# Tuning a nanobody against YwmC

A leucine on a helix near the C-terminus of YwmC, an uncharacterized protein from Bacillus subtilis, formed a hydrophobic patch with the adjacent methionine, flanked by serines and lysines. The starting nanobody was modelled against this patch. All structures and outcomes here were computed, so every statement about binding is a prediction rather than a measurement.

Target sequence: AEKTETEAKAPANVAVLLDASGSMAKRIDGVSKFNSAKKEISKFASSLPEGTQVKMSVFGSEGNNKNSGKVQSCEAIRNVYGFQSFNEQSFLNSLNTIGPTGWTPIAKALNEAKSSFDQLDAKGEKVVYLLTDGEETCGGNPIKTAKELQKDNITVNVIGFDYKEGYKGQLNAIAKVGGGEYFPAYTQKDVEKIFTQQSLMLSK

Starting nanobody: QLQLVESGGGLVQAGGSLRLSCTASGSIGYQGWFRQGPGKEREFVAVITSSGGNTYYVDSVKGRFTISRDNAKNTLYLQMNSLKSEDTAVYYCAAKAYFDTREAYWGKGTRVTVSS

Predicted structure:
């Protein structure tokens, strides 16, 4: 007895928060971590069920990675793709001029996502994917912020891209208190595997 | 549309092996195995990407299970070695069509029981 299984429930609403801090310029296998992440996020979003609302913000994309640019960088949360059905060309165009530049305001990025979900009029689960290679560097408390998201039924998943094993404590705690999972990734292929798994999970 | 049929489940003693198969009625893109143990939520087991055969496993099966595929036969495999009682579950094949990855398809599952 074989029956094709189709989704009967409302698709999830997905926010991706991409680290655009200076360390994301590091190259792995010839490609910057930032560009590797952009490519894999685009593939992930294009694979989500029809009707899925997708949002993308980048954080730390302004200023510089020196003390002189810290204030500007730590305030830089760019909502580059608002909640809407995913269109790959529009998505890639929205990221066209953004590169890895500054510091790492994780708590502010999470708050921006929370505000965006508060304004969203759609059914379905609310899920965040935070992709970062580092810890908060802007003075915020991302663990507390993730707990606030969880209280609003927003699941916070964390992908630690090329994040040293000894420094994963904060990222793991963000995911735990955010009701989600922490995924270590060291290469672009690891990010692809994580997103392949997550795409299937969000499609069940 | 795309239909998935699992086979290969059964009763096996701890330490034994089983090979699960999942045959699709058409070309498949993303592919994976999930399982649901008694009284538990469905959980991820393994995934293989369509682009290069790269694999990813849940930690509890790493080194014991191997996911593979034969694209000419539209068939996904899960070789399960060194089975433990904790591996007892209904195993589900999941896939997305090659030409439209926004739709996911699931099989009805095949039961694996590992006796001590």
């Amino acid at each position: 007895a074989e029956k094709t299984e189709t989704e009967a429930k409302a698709p999830a609403n997905v926010a991706v928060l991409l680290d655009a801090s200076g360390s994301m310029a590091k190259r792995i296998d010839g490609v910057s971590k930032f560009n590797s992440a952009k490519k894999e996020i685009s593939k992930f979003a294009s694979s989500l069920p029809e009707g899925t609302q997708v949002k993308m913000s980048v954080f730390g994309s302004e200023g510089n990675n020196k003390n002189s640019g810290k204030v500007q960088s730590c305030e830089a949360i760019r909502n580059v793709y608002g909640f809407q059905s995913f269109n790959e060309q529009s998505f890639l165009n929205s990221l066209n001029t953004i590169g890895p530049t500054g510091w790492t305001p994780i708590a502010k990025a999470l708050n921006e996502a929370k505000s965006s979900f508060d304004q969203l009029d759609a059914k379905g689960e609310k899920v965040v994917y935070l992709l970062t290679d580092g810890e908060e560097t802007c003075g915020g408390n991302p663990i507390k912020t993730a707990k606030e998201l969880q209280k609003d039924n927003i699941t916070v998943n964390v992908i630690g891209f090329d994040y040293k094993e000894g420094y994963k404590g904060q990222l793991n705690a963000i995911a735990k208190v955010g009701g989600g999972e922490y995924f270590p990734a060291y290469t672009q292929k690891d990010v692809e595997k994580i997103f392949t798994q997550q795409s299937l999970m969000l499609s069940k | 549309q795309l239909q998935l049929v699992e086979s290969g489940g059964g009763l096996v003693q701890a330490g034994g092996s089983l090979r699960l198969s999942c045959t699709a009625s058409g070309s498949i893109g993303y592919q994976g195995w999930f399982r649901q143990g008694p009284g538990k939520e469905r959980e991820f087991v393994a995934v293989i990407t369509s682009s290069g055969g790269n694999t990813y496993y849940v930690d509890s099966v790493k080194g014991r299970f191997t996911i593979s595929r034969d694209n000419a036969k539209n068939t996904l495999y899960l070789q399960m070695n060194s089975l433990k009682s904790e591996d007892t579950a209904v195993y589900y094949c999941a896939a997305k069509a090659y030409f439209d990855t926004r739709e996911a398809y699931w099989g009805k599952g095949t039961r694996v029981t590992v006796s001590s």

That leucine, target Leu200, lay against binder Phe34 and Lys96. Mutations always refer to the nanobody, which is numbered sequentially rather than by an antibody scheme. Each variant was made from the best design so far, called the parent.

## 1. T55W/Y56D/T101N

Binder Thr55 made a backbone hydrogen bond to target Lys193, Tyr56 rested against the same lysine, and Thr101 touched target Ser47. Replacing all three was predicted to be neutral. The variant had no reliable pose, however, so this was weak evidence of tolerance. The starting design remained the parent.

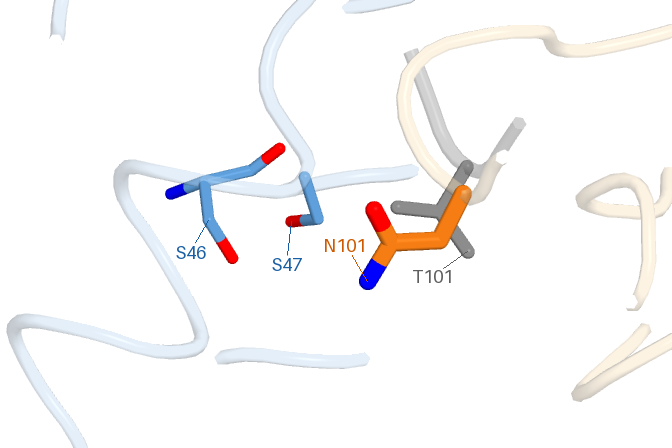
T101N beside target Ser46 and Ser47, with the old side chain gray, the new one orange and target residues blue. In every panel, a dashed line is a polar contact in that particular model; the text counts only contacts that most of the models share.

## 2. Q31M/N54S/T101P

Binder Gln31 grazed target Leu200, while Asn54 leaned on target Lys193 and Thr101 on target Ser47. This combination was expected to enhance affinity and became the parent.

Met31 and Pro101 kept their predecessors' contacts, Ser54 brushed target Lys189 and Lys193, and binder Tyr56 reached target Gln197. Proline may have stiffened the long third binding loop, but no mutation could be credited individually.

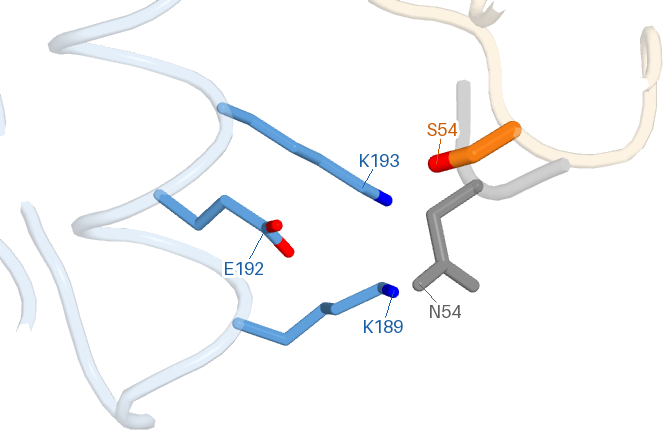
N54S with target Lys189, Glu192 and Lys193.

## 3. I28T/Y30P/Y98A

Binder Tyr30 lay against target Thr196, whereas Ile28 and Tyr98 had no lasting target contact. The variant was predicted to improve binding greatly, and all three mutations were carried forward.

Pro30 still met target Thr196, and Thr28 and Ala98 stayed off the interface. Binder Phe34 gained target Gln197, and binder Arg42 gained target Met201 and Lys204. Binder Tyr56 lost target Gln197, and Lys96 lost its hydrogen bond to target Ser203. Shedding two bulky rings and constraining a loop may have let the nanobody's framework settle against the helix.

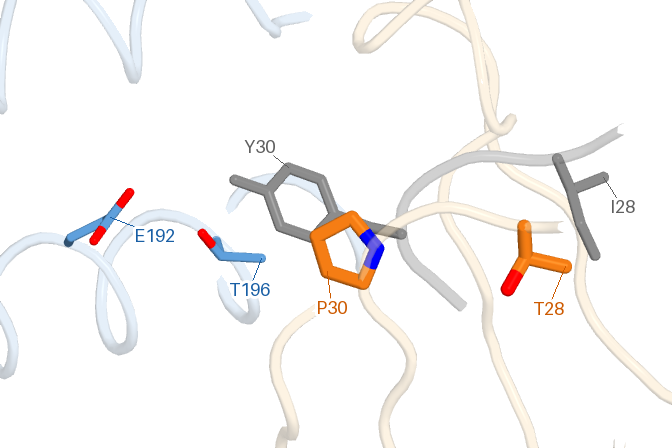
Y30P and I28T with target Glu192 and Thr196.

## 4. T49S/A97N/A104L

In the new parent, Thr49 touched target Lys193, Ala104 skimmed target Leu200 and Ser203, and Ala97 had no stable partner. Together the mutations were predicted to be strongly deleterious, and they were dropped.

Ser49 and Asn97 held no contact, while Leu104 pressed on target Ser203. The packing that binder Phe34 and Arg42 had just gained disappeared, although both formed new contacts with target Lys204. The larger leucine may have displaced the helix end, but Asn97 could also have disturbed the loop.

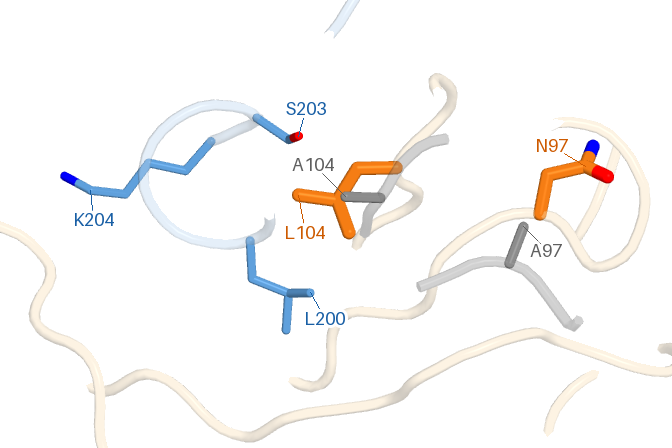
A104L and A97N with target Leu200, Ser203 and Lys204.

## 5. M31A/S50A/D100N

Binder Met31, Ser50 and Asp100 all lacked persistent target contacts. Their replacement was expected to leave affinity about unchanged, and the parent stayed.

The new side chains were equally uninvolved. Binder Arg102 and Lys108 formed salt bridges with target Glu50 and Glu2, respectively, while binder Pro101 left target Ser47. Exposed salt bridges often add little because water competes for the charges, which may have applied here.

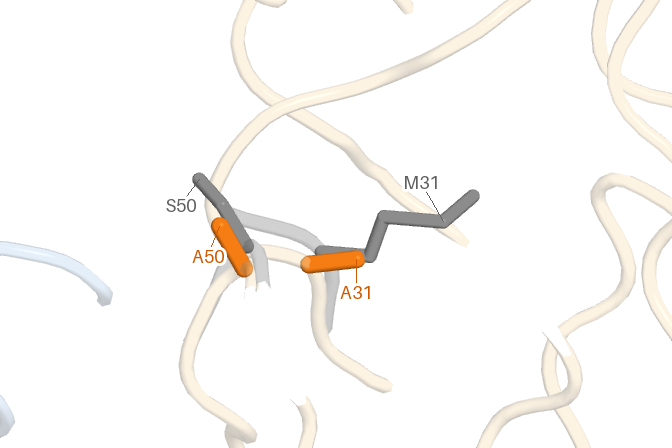
M31A and S50A, with no target residue close enough to draw.

## 6. S54D/A98E/A104V

Binder Ser54 now hydrogen-bonded to target Lys193, Ala98 had no regular contact, and Ala104 lightly touched target Leu200 and Ser203. The variant was predicted to impair binding and was set aside.

Asp54 exchanged the hydrogen bond for a salt bridge with target Lys189, Glu98 found no partner, and Val104 packed more fully than alanine had. Binder Lys96 lost its packing on target Ser199 and its bond to the backbone of target Ser47, though it gained another bond to that serine. Valine may have crowded the lysine's site.

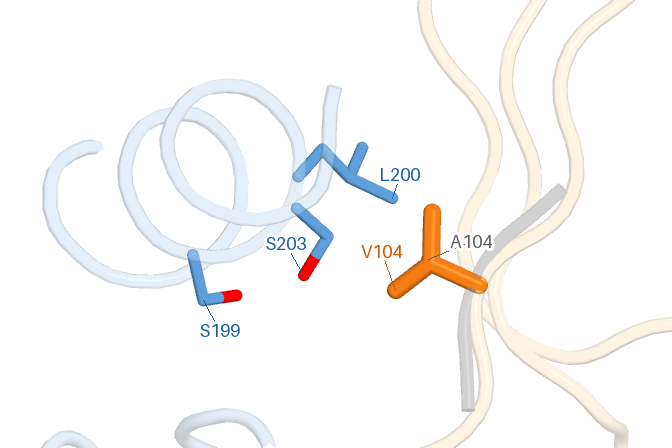
A104V with target Ser199, Leu200 and Ser203.

## 7. P30S/K96Q/A104G

Binder Lys96 hydrogen-bonded to target Ser199 and the Ser47 backbone while lying along Leu200. Binder Pro30 met target Thr196, and Ala104 just reached the helix end. These mutations were expected to reduce affinity sharply and were not kept.

No dependable pose emerged to explain why. Glutamine lacks lysine's reach and charge, and serine and glycine loosen a backbone, so any of them could have contributed.

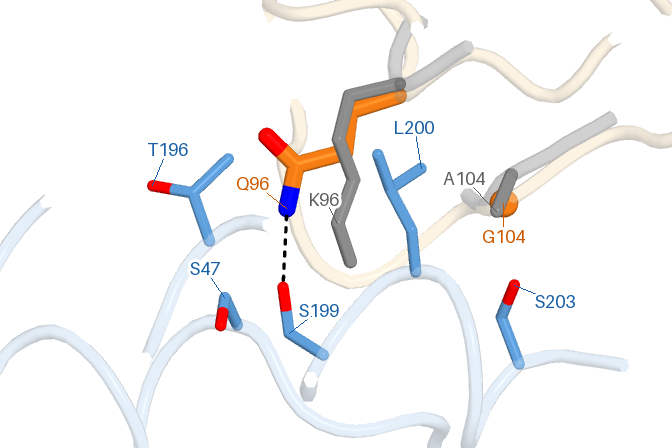
K96Q and A104G with target Ser47, Thr196, Ser199, Leu200 and Ser203.

## 8. P30L/A97R/A104V

Binder Pro30 rested on target Thr196, Ala97 was not engaged, and Ala104 grazed target Leu200 and Ser203. Enlarging all three was predicted to impair binding severely, leaving the parent in place. The pose was too uncertain to read contacts from, so crowding or loop distortion remained a conjecture.

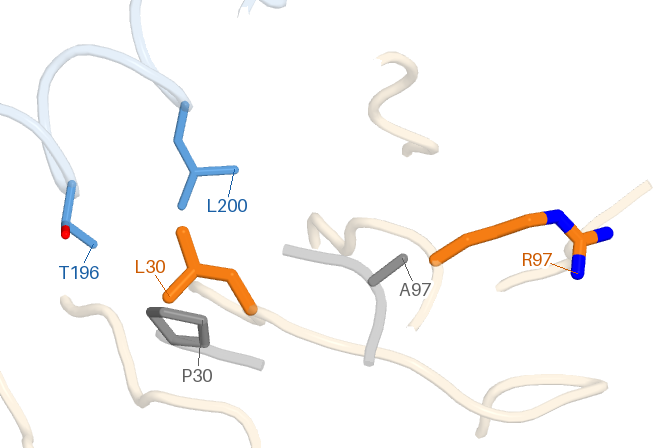
P30L and A97R with target Thr196 and Leu200.

## 9. V47A/S54D/K96T

Binder Val47 packed against target Lys193 and Gln197, Ser54 bonded to target Lys193, and Lys96 linked target Ser47 and Ser199. The set was predicted to be highly deleterious and was discarded.

Its placement on the target was unresolved. Threonine was probably too short to reproduce lysine's bonds, but the other mutations also altered interface residues.

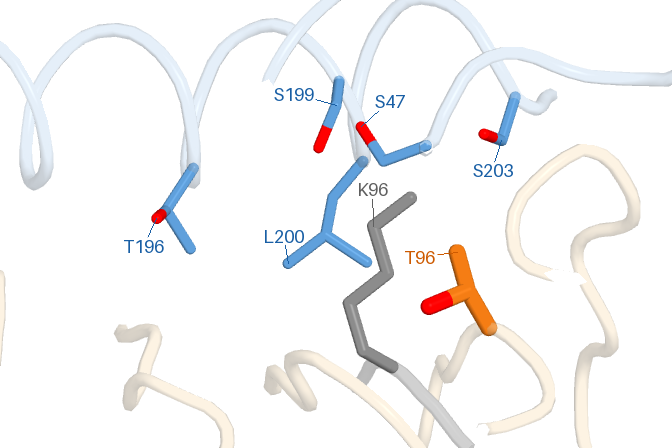
K96T with target Ser47, Thr196, Ser199, Leu200 and Ser203.

## 10. S50G/D100N/A104L

Of binder Ser50, Asp100 and Ala104, only the alanine reached the target, faintly, at Leu200 and Ser203. The variant was expected to reduce affinity slightly, so the parent was retained.

Leu104 lay against target Ser203 and Lys204, and the pose shifted. Binder Phe34 lost target Gln197 and binder Arg42 lost its packing, echoing variant 4. New contacts from binder Gln3 and Leu4 to target Ala1 may have softened the cost.

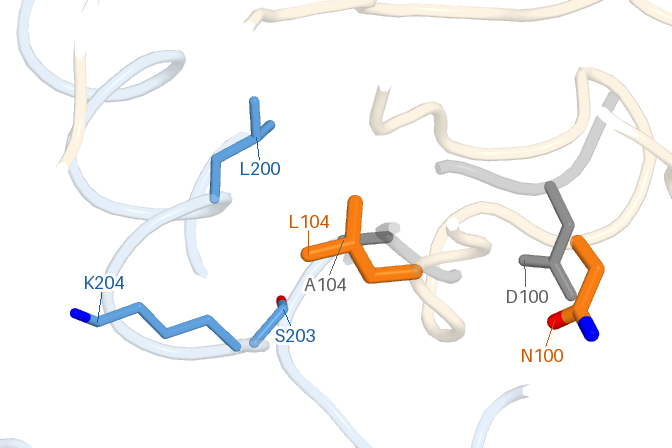
A104L and D100N with target Leu200, Ser203 and Lys204.

## 11. S50G

Binder Ser50 had no sustained contact with the target. Glycine here was predicted to be neutral and was not adopted.

Gly50 also made no contact. Binder Arg102 gained hydrogen bonds to the target backbone at Ser46 and Leu48, perhaps offsetting contacts lost by binder Thr55 and Pro101. This pointed to A104L or D100N as the likelier liability in variant 10.

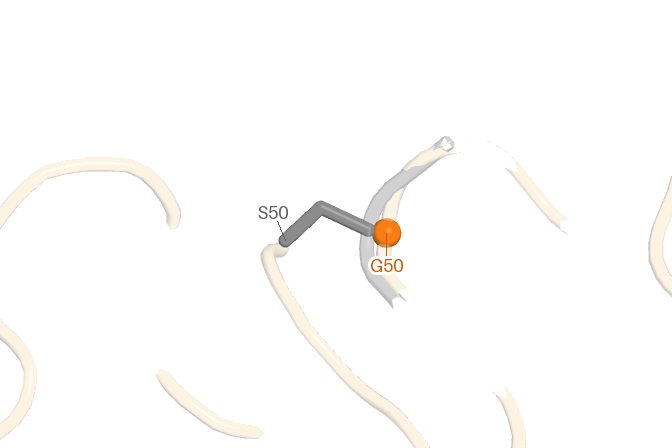
S50G, with no target residue near enough to show.

## 12. G32V/P101L/A104V

Binder Gly32 and Ala104 both brushed target Leu200, and Pro101 sat against target Ser47. The substitutions were expected to reduce affinity greatly and were rejected.

Without a trustworthy pose, the cause stayed open. Two branched valines may have left too little room for target Leu200, or losing proline may have loosened the loop.

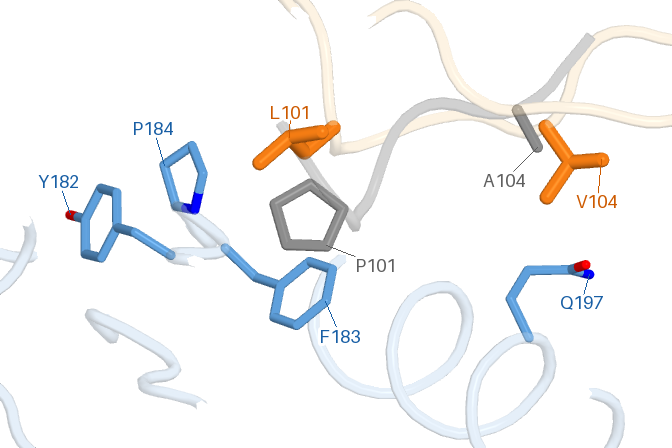
P101L and A104V, with the old binder laid onto the new pose, beside target Tyr182, Phe183, Pro184 and Gln197.

## 13. T49S

Binder Thr49 leaned against target Lys193. Removing its methyl group was predicted to be slightly beneficial, and this variant became the parent.

Ser49 had no steady contact, and binder Thr55 lost its backbone bond to target Lys193, so the contacts did not explain the gain. The result did suggest that the large penalty in variant 4 involved A97N, A104L or both.

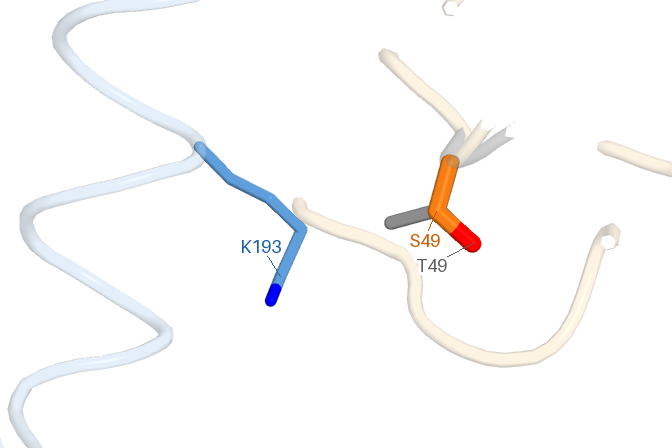
T49S with target Lys193.

## 14. P30I/A98L/A104L

Binder Pro30 contacted target Thr196, Ala98 had no firm partner, and Ala104 skimmed target Leu200 and Ser203. The larger hydrophobic residues were predicted to impair binding greatly and were not retained.

Ile30 kept target Thr196, Leu98 found no partner, and Leu104 covered target Leu200, Ser203 and Lys204. Despite other new contacts, binder Phe34 again lost target Gln197, and binder Val47 lost target Lys193. Extra packing at the helix end may have cost fit farther along it.

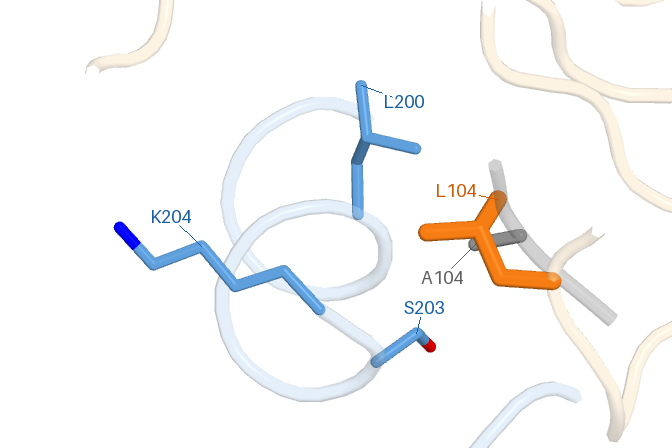
A104L with target Leu200, Ser203 and Lys204.

## What the target wants from a binder

The best design was variant 13, carrying I28T/Y30P/Q31M/T49S/N54S/Y98A/T101P. Its interface was confidently modelled, and its mutations were expected to enhance affinity greatly over the start.

Final nanobody: QLQLVESGGGLVQAGGSLRLSCTASGSTGPMGWFRQGPGKEREFVAVISSSGGSTYYVDSVKGRFTISRDNAKNTLYLQMNSLKSEDTAVYYCAAKAAFDPREAYWGKGTRVTVSS

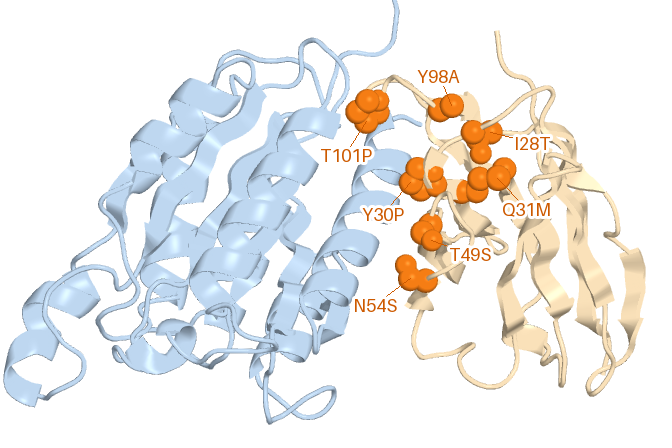
The final complex, with the target pale blue, the binder pale orange and side chains that differ from the start as orange spheres.

The predictions favored a hydrophobic face on the target helix: binder Phe34, Ala94 and Trp106 around target Leu200, binder Phe44 and Val47 against target Gln197, and binder Tyr56 along target Lys193 and Ile194. Most of these were never varied. Polar contacts came from a long lysine at binder position 96, linking target Ser47 and Ser199, and a small serine at 54, bonding to target Lys193.

They also favored prolines at binder positions 30 and 101 and small residues at 49, 98 and 104. Every variant that replaced Pro30, Lys96 or Ala104 was predicted to impair binding, although none of those changes was tested alone. On that evidence, the moves to avoid were shortening Lys96, giving up Pro30 and adding bulk beside the end of the target helix.